Engineer: The target is the START domain-containing coenzyme Q-binding protein COQ10 from Streptomycetaceae, possibly just one domain: MVMESIDVDVPLHSVYNQWTQFEDFPSFMDGVEAVHQTDDRHAQWTTKVAGARREFCTEIVDQLPDERISWRTVGGDVRQMGIVTFQRLDDARTRVSLAMDFEPHSIAEKAGDLLGVLDRQVTGDLKRFKGFIEQRGLESGGWRGRLAPDGGPAAPAGGGPAGLGDAPVRERPESRMTGEGAPPPPADRDDPRHG

The starting binder is a nanobody: QVQLQESGGGLVQPGGSLRLSCAASGDISGIIDVGWYRQAPGHQRELVAVKYSGGDTSYTESVKGRFTISRDNARKMVYLQMNSLKPEDTAVYYCNADRIYRRSGYLYAEDYWGQGTQVTVSS

This is the structural model for those sequences.
Amino acid sequence: MVMESIDVDVPLHSVYNQWTQFEDFPSFMDGVEAVHQTDDRHAQWTTKVAGARREFCTEIVDQLPDERISWRTVGGDVRQMGIVTFQRLDDARTRVSLAMDFEPHSIAEKAGDLLGVLDRQVTGDLKRFKGFIEQRGLESGGWRGRLAPDGGPAAPAGGGPAGLGDAPVRERPESRMTGEGAPPPPADRDDPRHG
Amino acid sequence: QVQLQESGGGLVQPGGSLRLSCAASGDISGIIDVGWYRQAPGHQRELVAVKYSGGDTSYTESVKGRFTISRDNARKMVYLQMNSLKPEDTAVYYCNADRIYRRSGYLYAEDYWGQGTQVTVSS
Repeated sequence: MVMESIDVDVPLHSVYNQWTQFEDFPSFMDGVEAVHQTDDRHAQWTTKVAGARREFCTEIVDQLPDERISWRTVGGDVRQMGIVTFQRLDDARTRVSLAMDFEPHSIAEKAGDLLGVLDRQVTGDLKRFKGFIEQRGLESGGWRGRLAPDGGPAAPAGGGPAGLGDAPVRERPESRMTGEGAPPPPADRDDPRHG
Repeated sequence: QVQLQESGGGLVQPGGSLRLSCAASGDISGIIDVGWYRQAPGHQRELVAVKYSGGDTSYTESVKGRFTISRDNARKMVYLQMNSLKPEDTAVYYCNADRIYRRSGYLYAEDYWGQGTQVTVSS
């Protein structure tokens, strides 16, 4: 497992809200062409890295506004999982931590260099996200819904300062190891109104 | 699982010093970040200091240069050295630890909090 952190000079609610806007990811993530969120927990991703186009699906297992988003890829021979966490540093700054891992049987991409490649990808994704939200100053949208690990439907958030309210939930897969970067999900995804 | 217990709070005069301690019990191997937060009556809990697993630290601006966070993994301890204390530093101080672990093919984050220790700087 690799994990990296970065400080973002933007308030917590805006940083979290922007991360939920997966459809914006092609605007700043390398190799991400499209993301289509199919429900509150699932999205389909299209990536193109070094001329290789890939498609895969992701599932969010745990999401709590202003705190975390946890996901994995679903299907296929290589299983990846990730979590992004958010911590308020002060009223104007947020710490973003991104962790990524593989299932143990995926060691076929073995050698210590696999962890080095994954680490560079995580660091790069964090830097690109930081640049994007800091240049804007405000999030493009936000979804404040809550997804519990039991696989149930989205629940209303506690009423945090949502960016654009019922904006869809976003997820970003590990881009270099899986065909990689995360396109944004559609901003008008199905019934985001309850969070 | 991790349990946290703070100590070292108390009453101190302006300009004085205190050292807060946080004893961790349980498995600390998955802890990515340790920190100190504080909450004054009628205010939100705010970050004071955080120490990341990579060794970087971050401080809220009002304590920078006066407070120092440190961690002793062998003793399972987290410390906050507080110097040049001001009445504005009066609050309940909480120890916090964030842990990342794998469960059922997903990554989870879990945070742990102590019960808090009162720091009062007389004016």

Where does it sit?

Analyst: Mostly against the target's strands. Numbering each chain sequentially, the binder's CDR3 loop covers a largely hydrophobic patch including target Met1, Met81, Ile83 and Ala99, while its CDR2 and framework reach target Gln87, Leu89 and Arg95. All structures and binding effects here are computed rather than measured.

Engineer: Does A109Y disrupt association with the target?

Analyst: Yes, severely, the prediction says. Ala109 in CDR3 only grazes target Ile83 and Thr85, and the mutant has no reliable pose. There may be too little room for a ring.

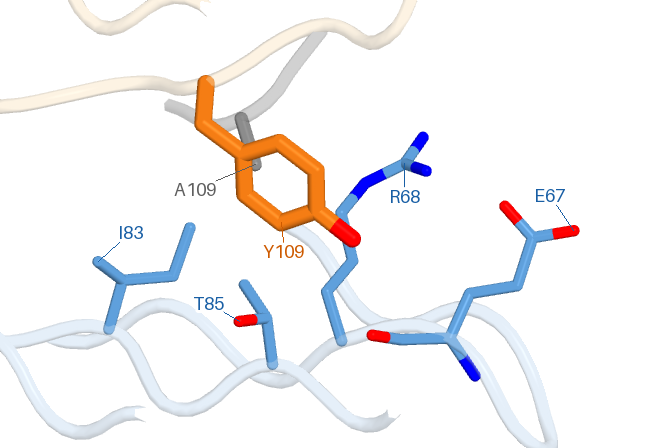
A109Y overlaid on the earlier pose near target Ile83 and Thr85, with the old side chain gray, the new one orange and target residues blue. Throughout, dashed lines are the polar contacts of just the one model drawn; only those that persist from model to model count as bonds in the text.

Engineer: Does L107I make a better or worse binder?

Analyst: A far worse one, as modelled. Leu107 in CDR3 packs against target Met1, Met81, Gly82, Ile83, Ala99, Met100 and Asp101, and its backbone hydrogen-bonds to Ser70. Isoleucine yields no convincing complex. It is equally greasy but branches nearer the backbone, so shape probably matters.

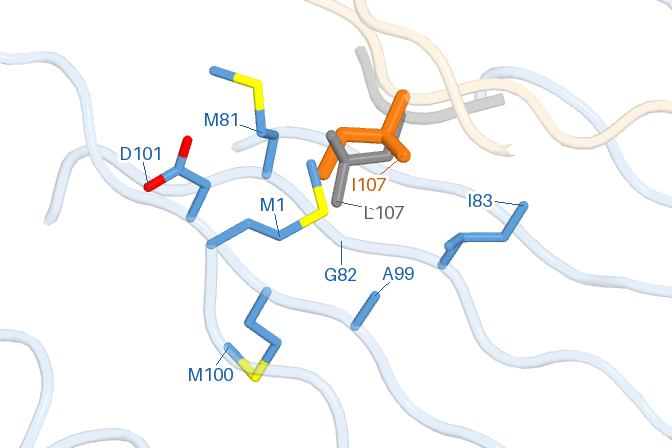
L107I beside target Met1, Met81, Ile83 and Ala99.

Engineer: Any binding benefit from G105W?

Analyst: No real benefit or harm is predicted. Gly105 in CDR3 brushes target Arg72 and Met81. Tryptophan lies against Arg72 and Arg79, but the pose shifts and the binder's Leu107 loses target Asp101, perhaps cancelling the gain.

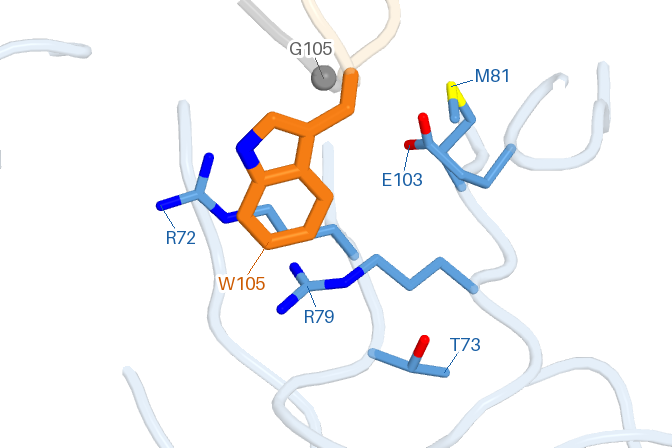
G105W with target Arg72, Arg79 and Met81.

Engineer: How does the R102Y mutant bind compared with the current lead?

Analyst: Far more weakly, by prediction. Arg102 in CDR3 rests on target Met81 and forms a salt bridge with Asp101. Neutral tyrosine cannot supply that charge pairing, which may explain why no dependable pose emerges.

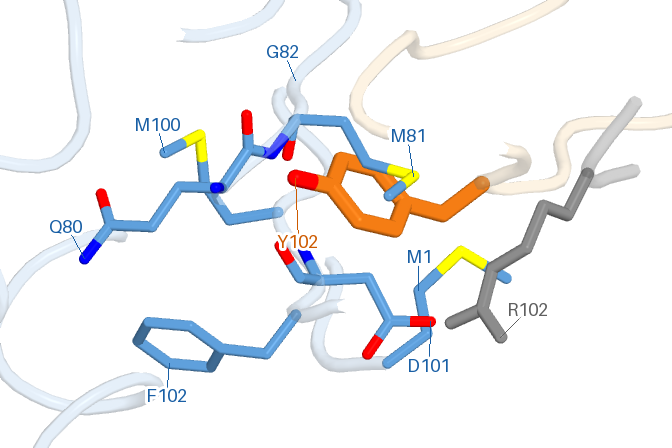
R102Y overlaid on the earlier pose near target Met81 and Asp101.

Engineer: With L107H, would the complex be more or less stable?

Analyst: Much less stable, computationally, with no trustworthy pose. A polar ring presumably suits the greasy surface around target Met81 and Ile83 poorly compared with leucine.

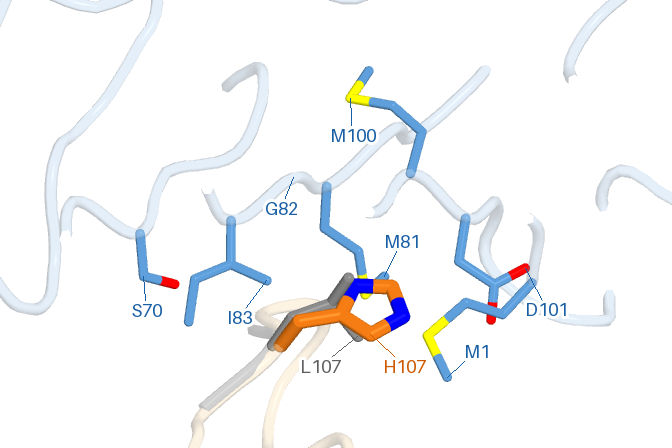
L107H overlaid on the earlier pose near target Met81 and Ile83.

Engineer: Say we put in S104N. Gain, loss or no real change?

Analyst: No real change is expected. Serine and asparagine both just skim target Arg72 from CDR3. The pose moves and the binder's Arg102 picks up target Glu103, without an evident payoff.

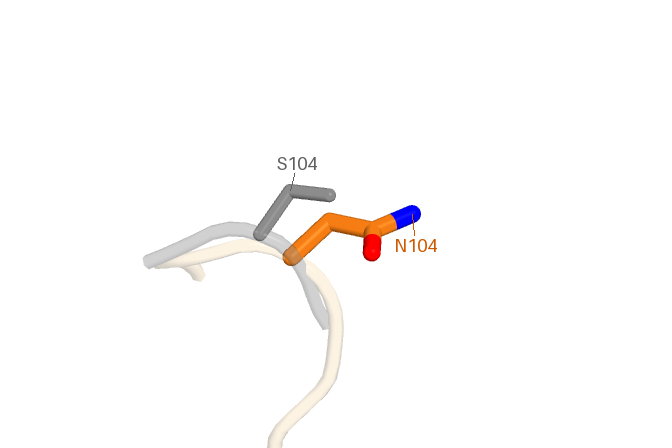
S104N, with no target residue close enough to be drawn.

Engineer: Does G105K disrupt association?

Analyst: Yes, the predicted disruption is large. The light touch on target Arg72 and Met81 gives way to an uncertain pose. Since tryptophan fits, bulk alone seems an unlikely cause; lysine's positive charge may repel Arg72.

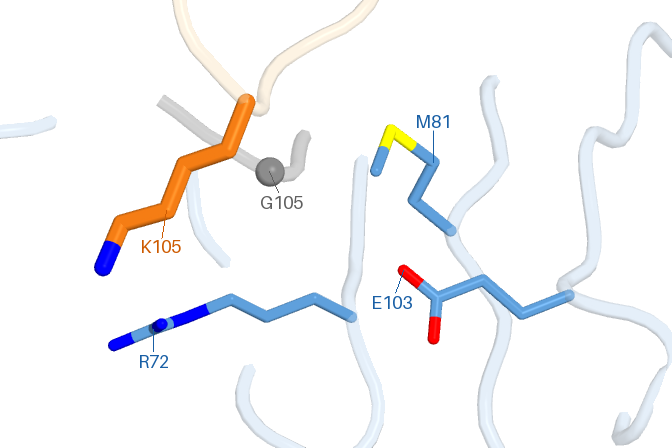
G105K near target Arg72, Met81 and Glu103.

Engineer: Better or worse with Y106E?

Analyst: Far worse, in the prediction. Tyr106 in CDR3 leans on target Val61, whereas glutamate leaves no credible pose. A carboxylate is probably unwelcome against that hydrophobic side chain, with target Glu59 nearby.

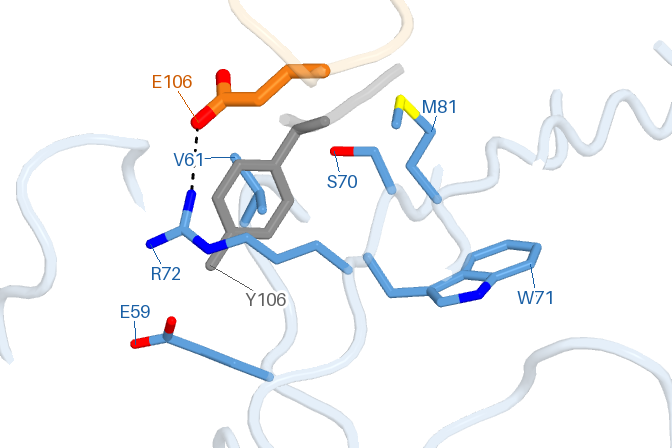
Y106E near target Glu59, Val61 and Arg72.

Engineer: Any benefit from Y106W?

Analyst: Neither benefit nor harm, as computed. The pose shifts, but tryptophan meets target Val61 just as tyrosine does. The larger ring finds no new packing partner.

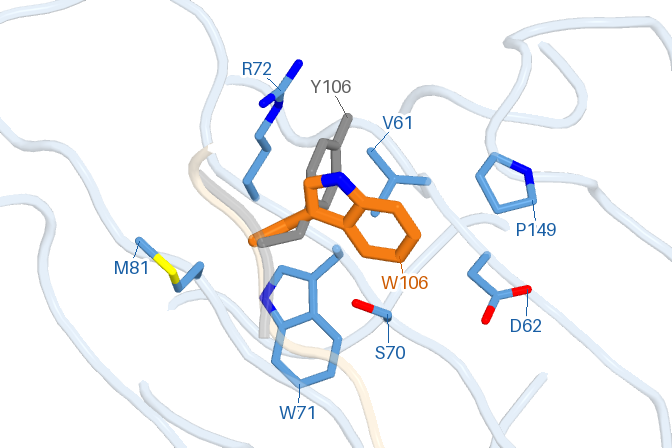
Y106W with target Val61, Asp62 and Pro149.

Engineer: How does L107F compare with the current lead?

Analyst: It is predicted to bind more weakly. Phenylalanine keeps most of leucine's packing and the backbone bond to target Ser70, but loses Ala99 as the pose shifts. The flat ring seems an imperfect fit.

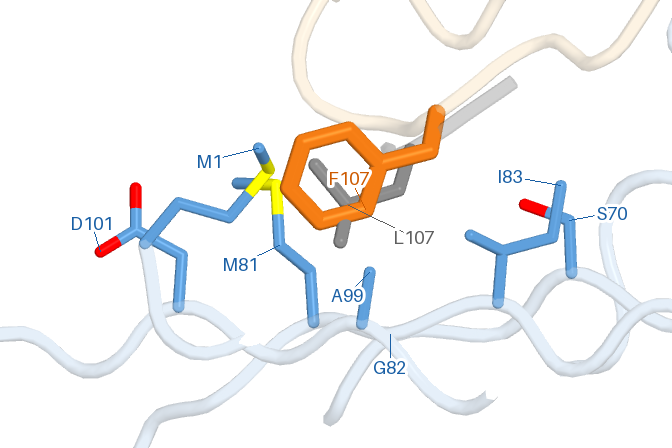
L107F among target Ser70, Met81, Ile83 and Ala99.

Engineer: More or less stable with L107M?

Analyst: Less stable, as modelled. Methionine also preserves the bond to target Ser70 and most of the packing, though the pose moves and contact with Asp101 goes. A flexible chain may fill this spot less snugly than leucine.

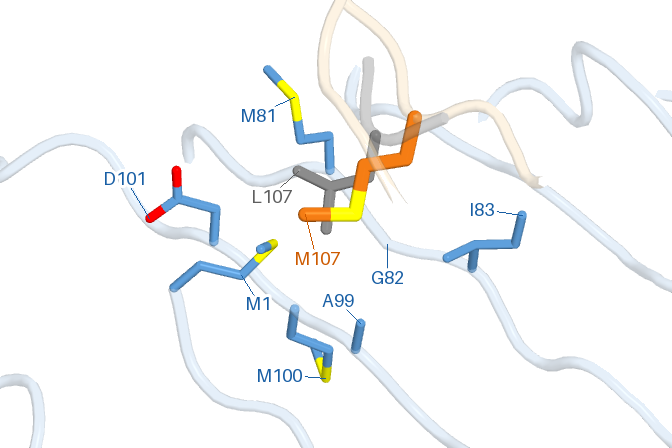
L107M among target Met81, Ile83, Ala99 and Asp101.

Engineer: Suppose we make L107T. Gain, loss or neither?

Analyst: A large predicted loss, with no reliable pose. Threonine is shorter than leucine, polar and branched like isoleucine, all plausible handicaps against target Met81 and Ile83.

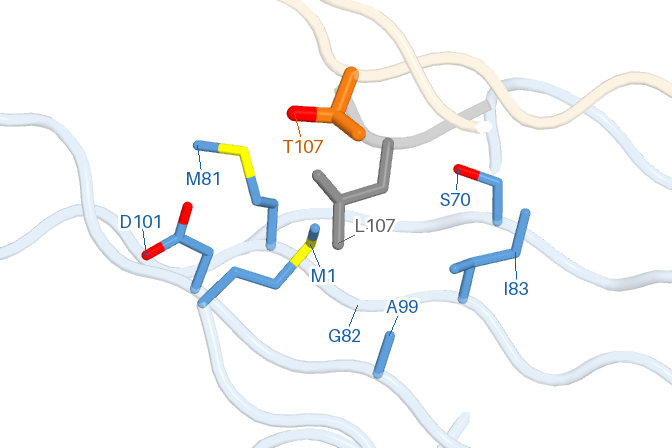
L107T overlaid on the earlier pose near target Met81 and Ile83.

Engineer: Does Y106A disrupt association?

Analyst: No, it is predicted to promote association, and this mutant becomes the current lead. Alanine still reaches target Val61 in a shifted pose, so the ring appears dispensable. Losing bulk may let the loop settle, though the contacts alone don't explain the gain.

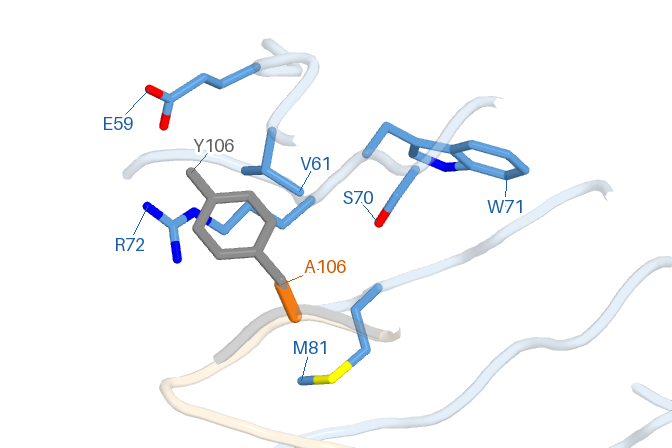
Y106A near target Val61, Ser70 and Arg72.

Engineer: With Y106A kept, does I100N make a better or worse binder?

Analyst: Far worse, computationally. Ile100 in CDR3 covers target Met1, Ile83 and Ala99 in the starting model, and asparagine gives no convincing pose. Its polar amide likely makes a poor partner for these hydrophobic residues.

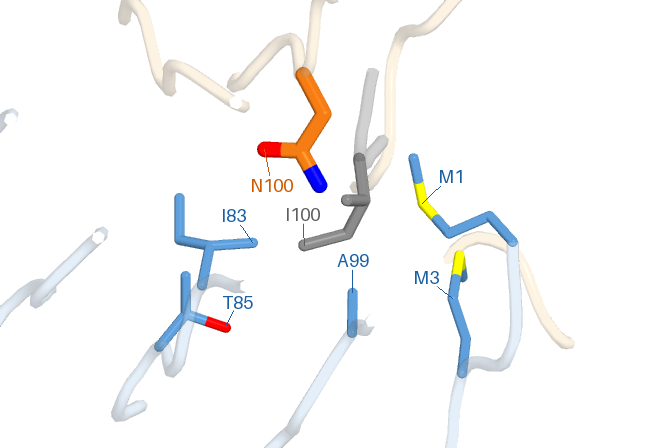
I100N near target Met1, Ile83 and Ala99.

Engineer: Any benefit from L107V?

Analyst: None; it is a major predicted liability. No dependable pose replaces leucine's fit against target Met81, Ile83 and Ala99. Valine is shorter and shares the early branching of isoleucine and threonine, again suggesting a shape requirement.

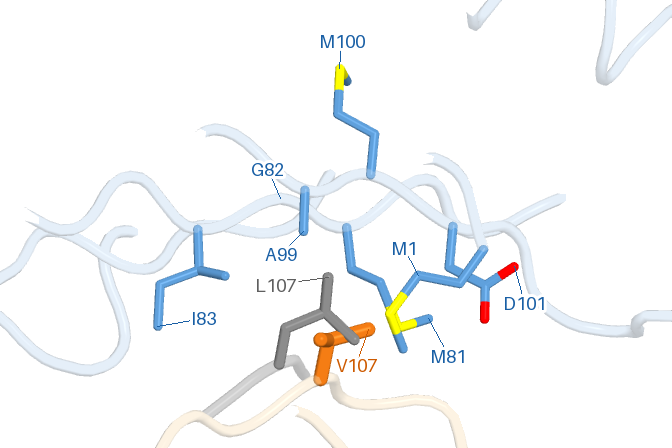
L107V overlaid on the earlier pose near target Met81, Ile83 and Ala99.

Engineer: How does adding Y52H compare with the current lead?

Analyst: Binding is predicted to be tighter, so this becomes the current lead. Tyr52 in CDR2 packs against target Ser5 and Arg95 and hydrogen-bonds to Asp7 and Arg95. Histidine gives up those bonds and rests against Glu4 and Ser5. As the pose shifts, the binder's Ser58 meets target Leu89, and the backbone of its Tyr59 hydrogen-bonds to target Arg93. The smaller ring may help by letting these neighbours approach.

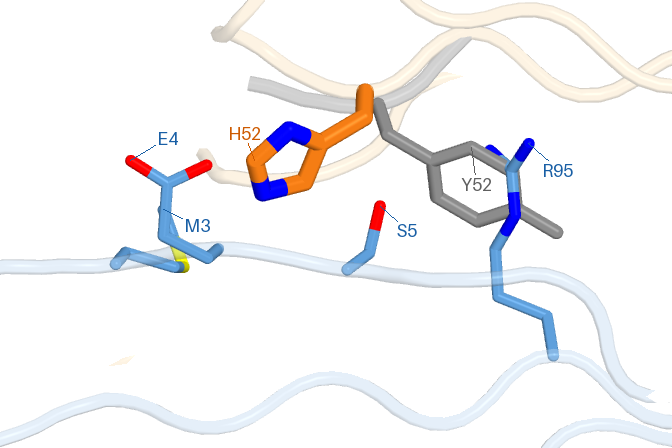
Y52H near target Glu4, Ser5 and Arg95, with the old binder overlaid on the new pose.

Engineer: On that background, is the complex more or less stable with L107G?

Analyst: Far less stable, by prediction, and without a credible pose. Glycine removes the side chain that lies against target Met81, Ile83 and Ala99, presumably leaving the patch unfilled.

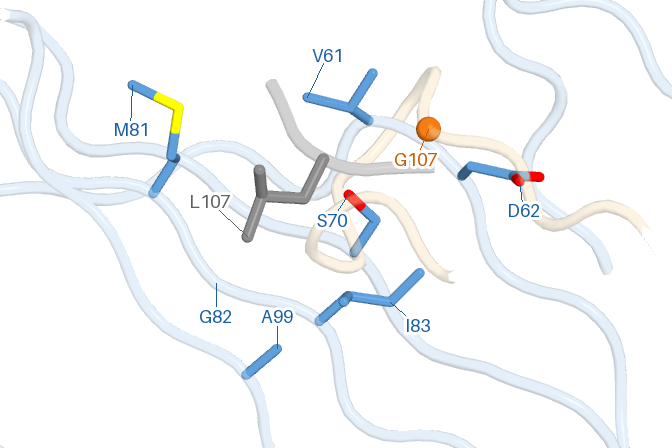
L107G overlaid on the earlier pose near target Met81, Ile83 and Ala99.

Engineer: Which design comes out best overall?

Analyst: Y52H+Y106A, predicted to bind far better than the start, with moderate confidence in its modelled interface: QVQLQESGGGLVQPGGSLRLSCAASGDISGIIDVGWYRQAPGHQRELVAVKHSGGDTSYTESVKGRFTISRDNARKMVYLQMNSLKPEDTAVYYCNADRIYRRSGALYAEDYWGQGTQVTVSS

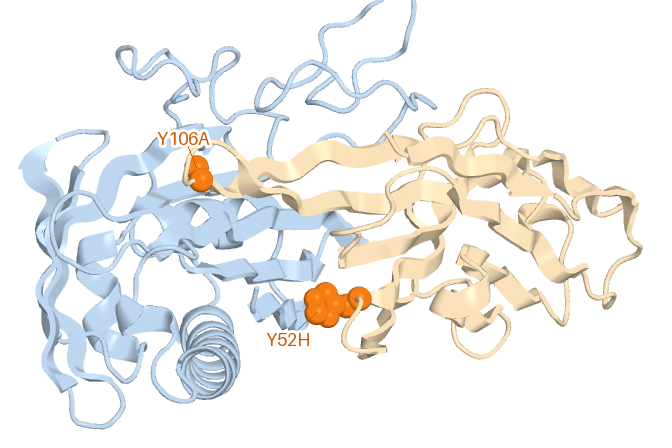
The final complex, with the target pale blue, the binder pale orange and the Y52H+Y106A side chains as orange spheres.

Engineer: So what does this target want from a binder?

Analyst: The predictions favor a hydrophobic anchor in CDR3. Binder Leu107 sits on the target's Met81, Ile83 and Ala99 patch and outdoes every replacement tried, with Ile100 alongside on target Met1 and Ile83. At the rim, they favor Arg102, whose positive charge pairs with target Asp101 and, in the final model, Glu103.

They also favor alanine over aromatic rings at binder position 106, and histidine over tyrosine at 52. Untested support comes from binder Asp33, Tyr37 and Ser58, which hydrogen-bond to target Ser97, Gln87, and Asp7 and Arg93, respectively. Asparagine at 104 and tryptophan at 105 are tolerated without gain.

The predictions argue against short, polar or beta-branched residues at 107, a polar amide at 100, positive charge at 105, negative charge at 106, and tyrosine at 102 or 109.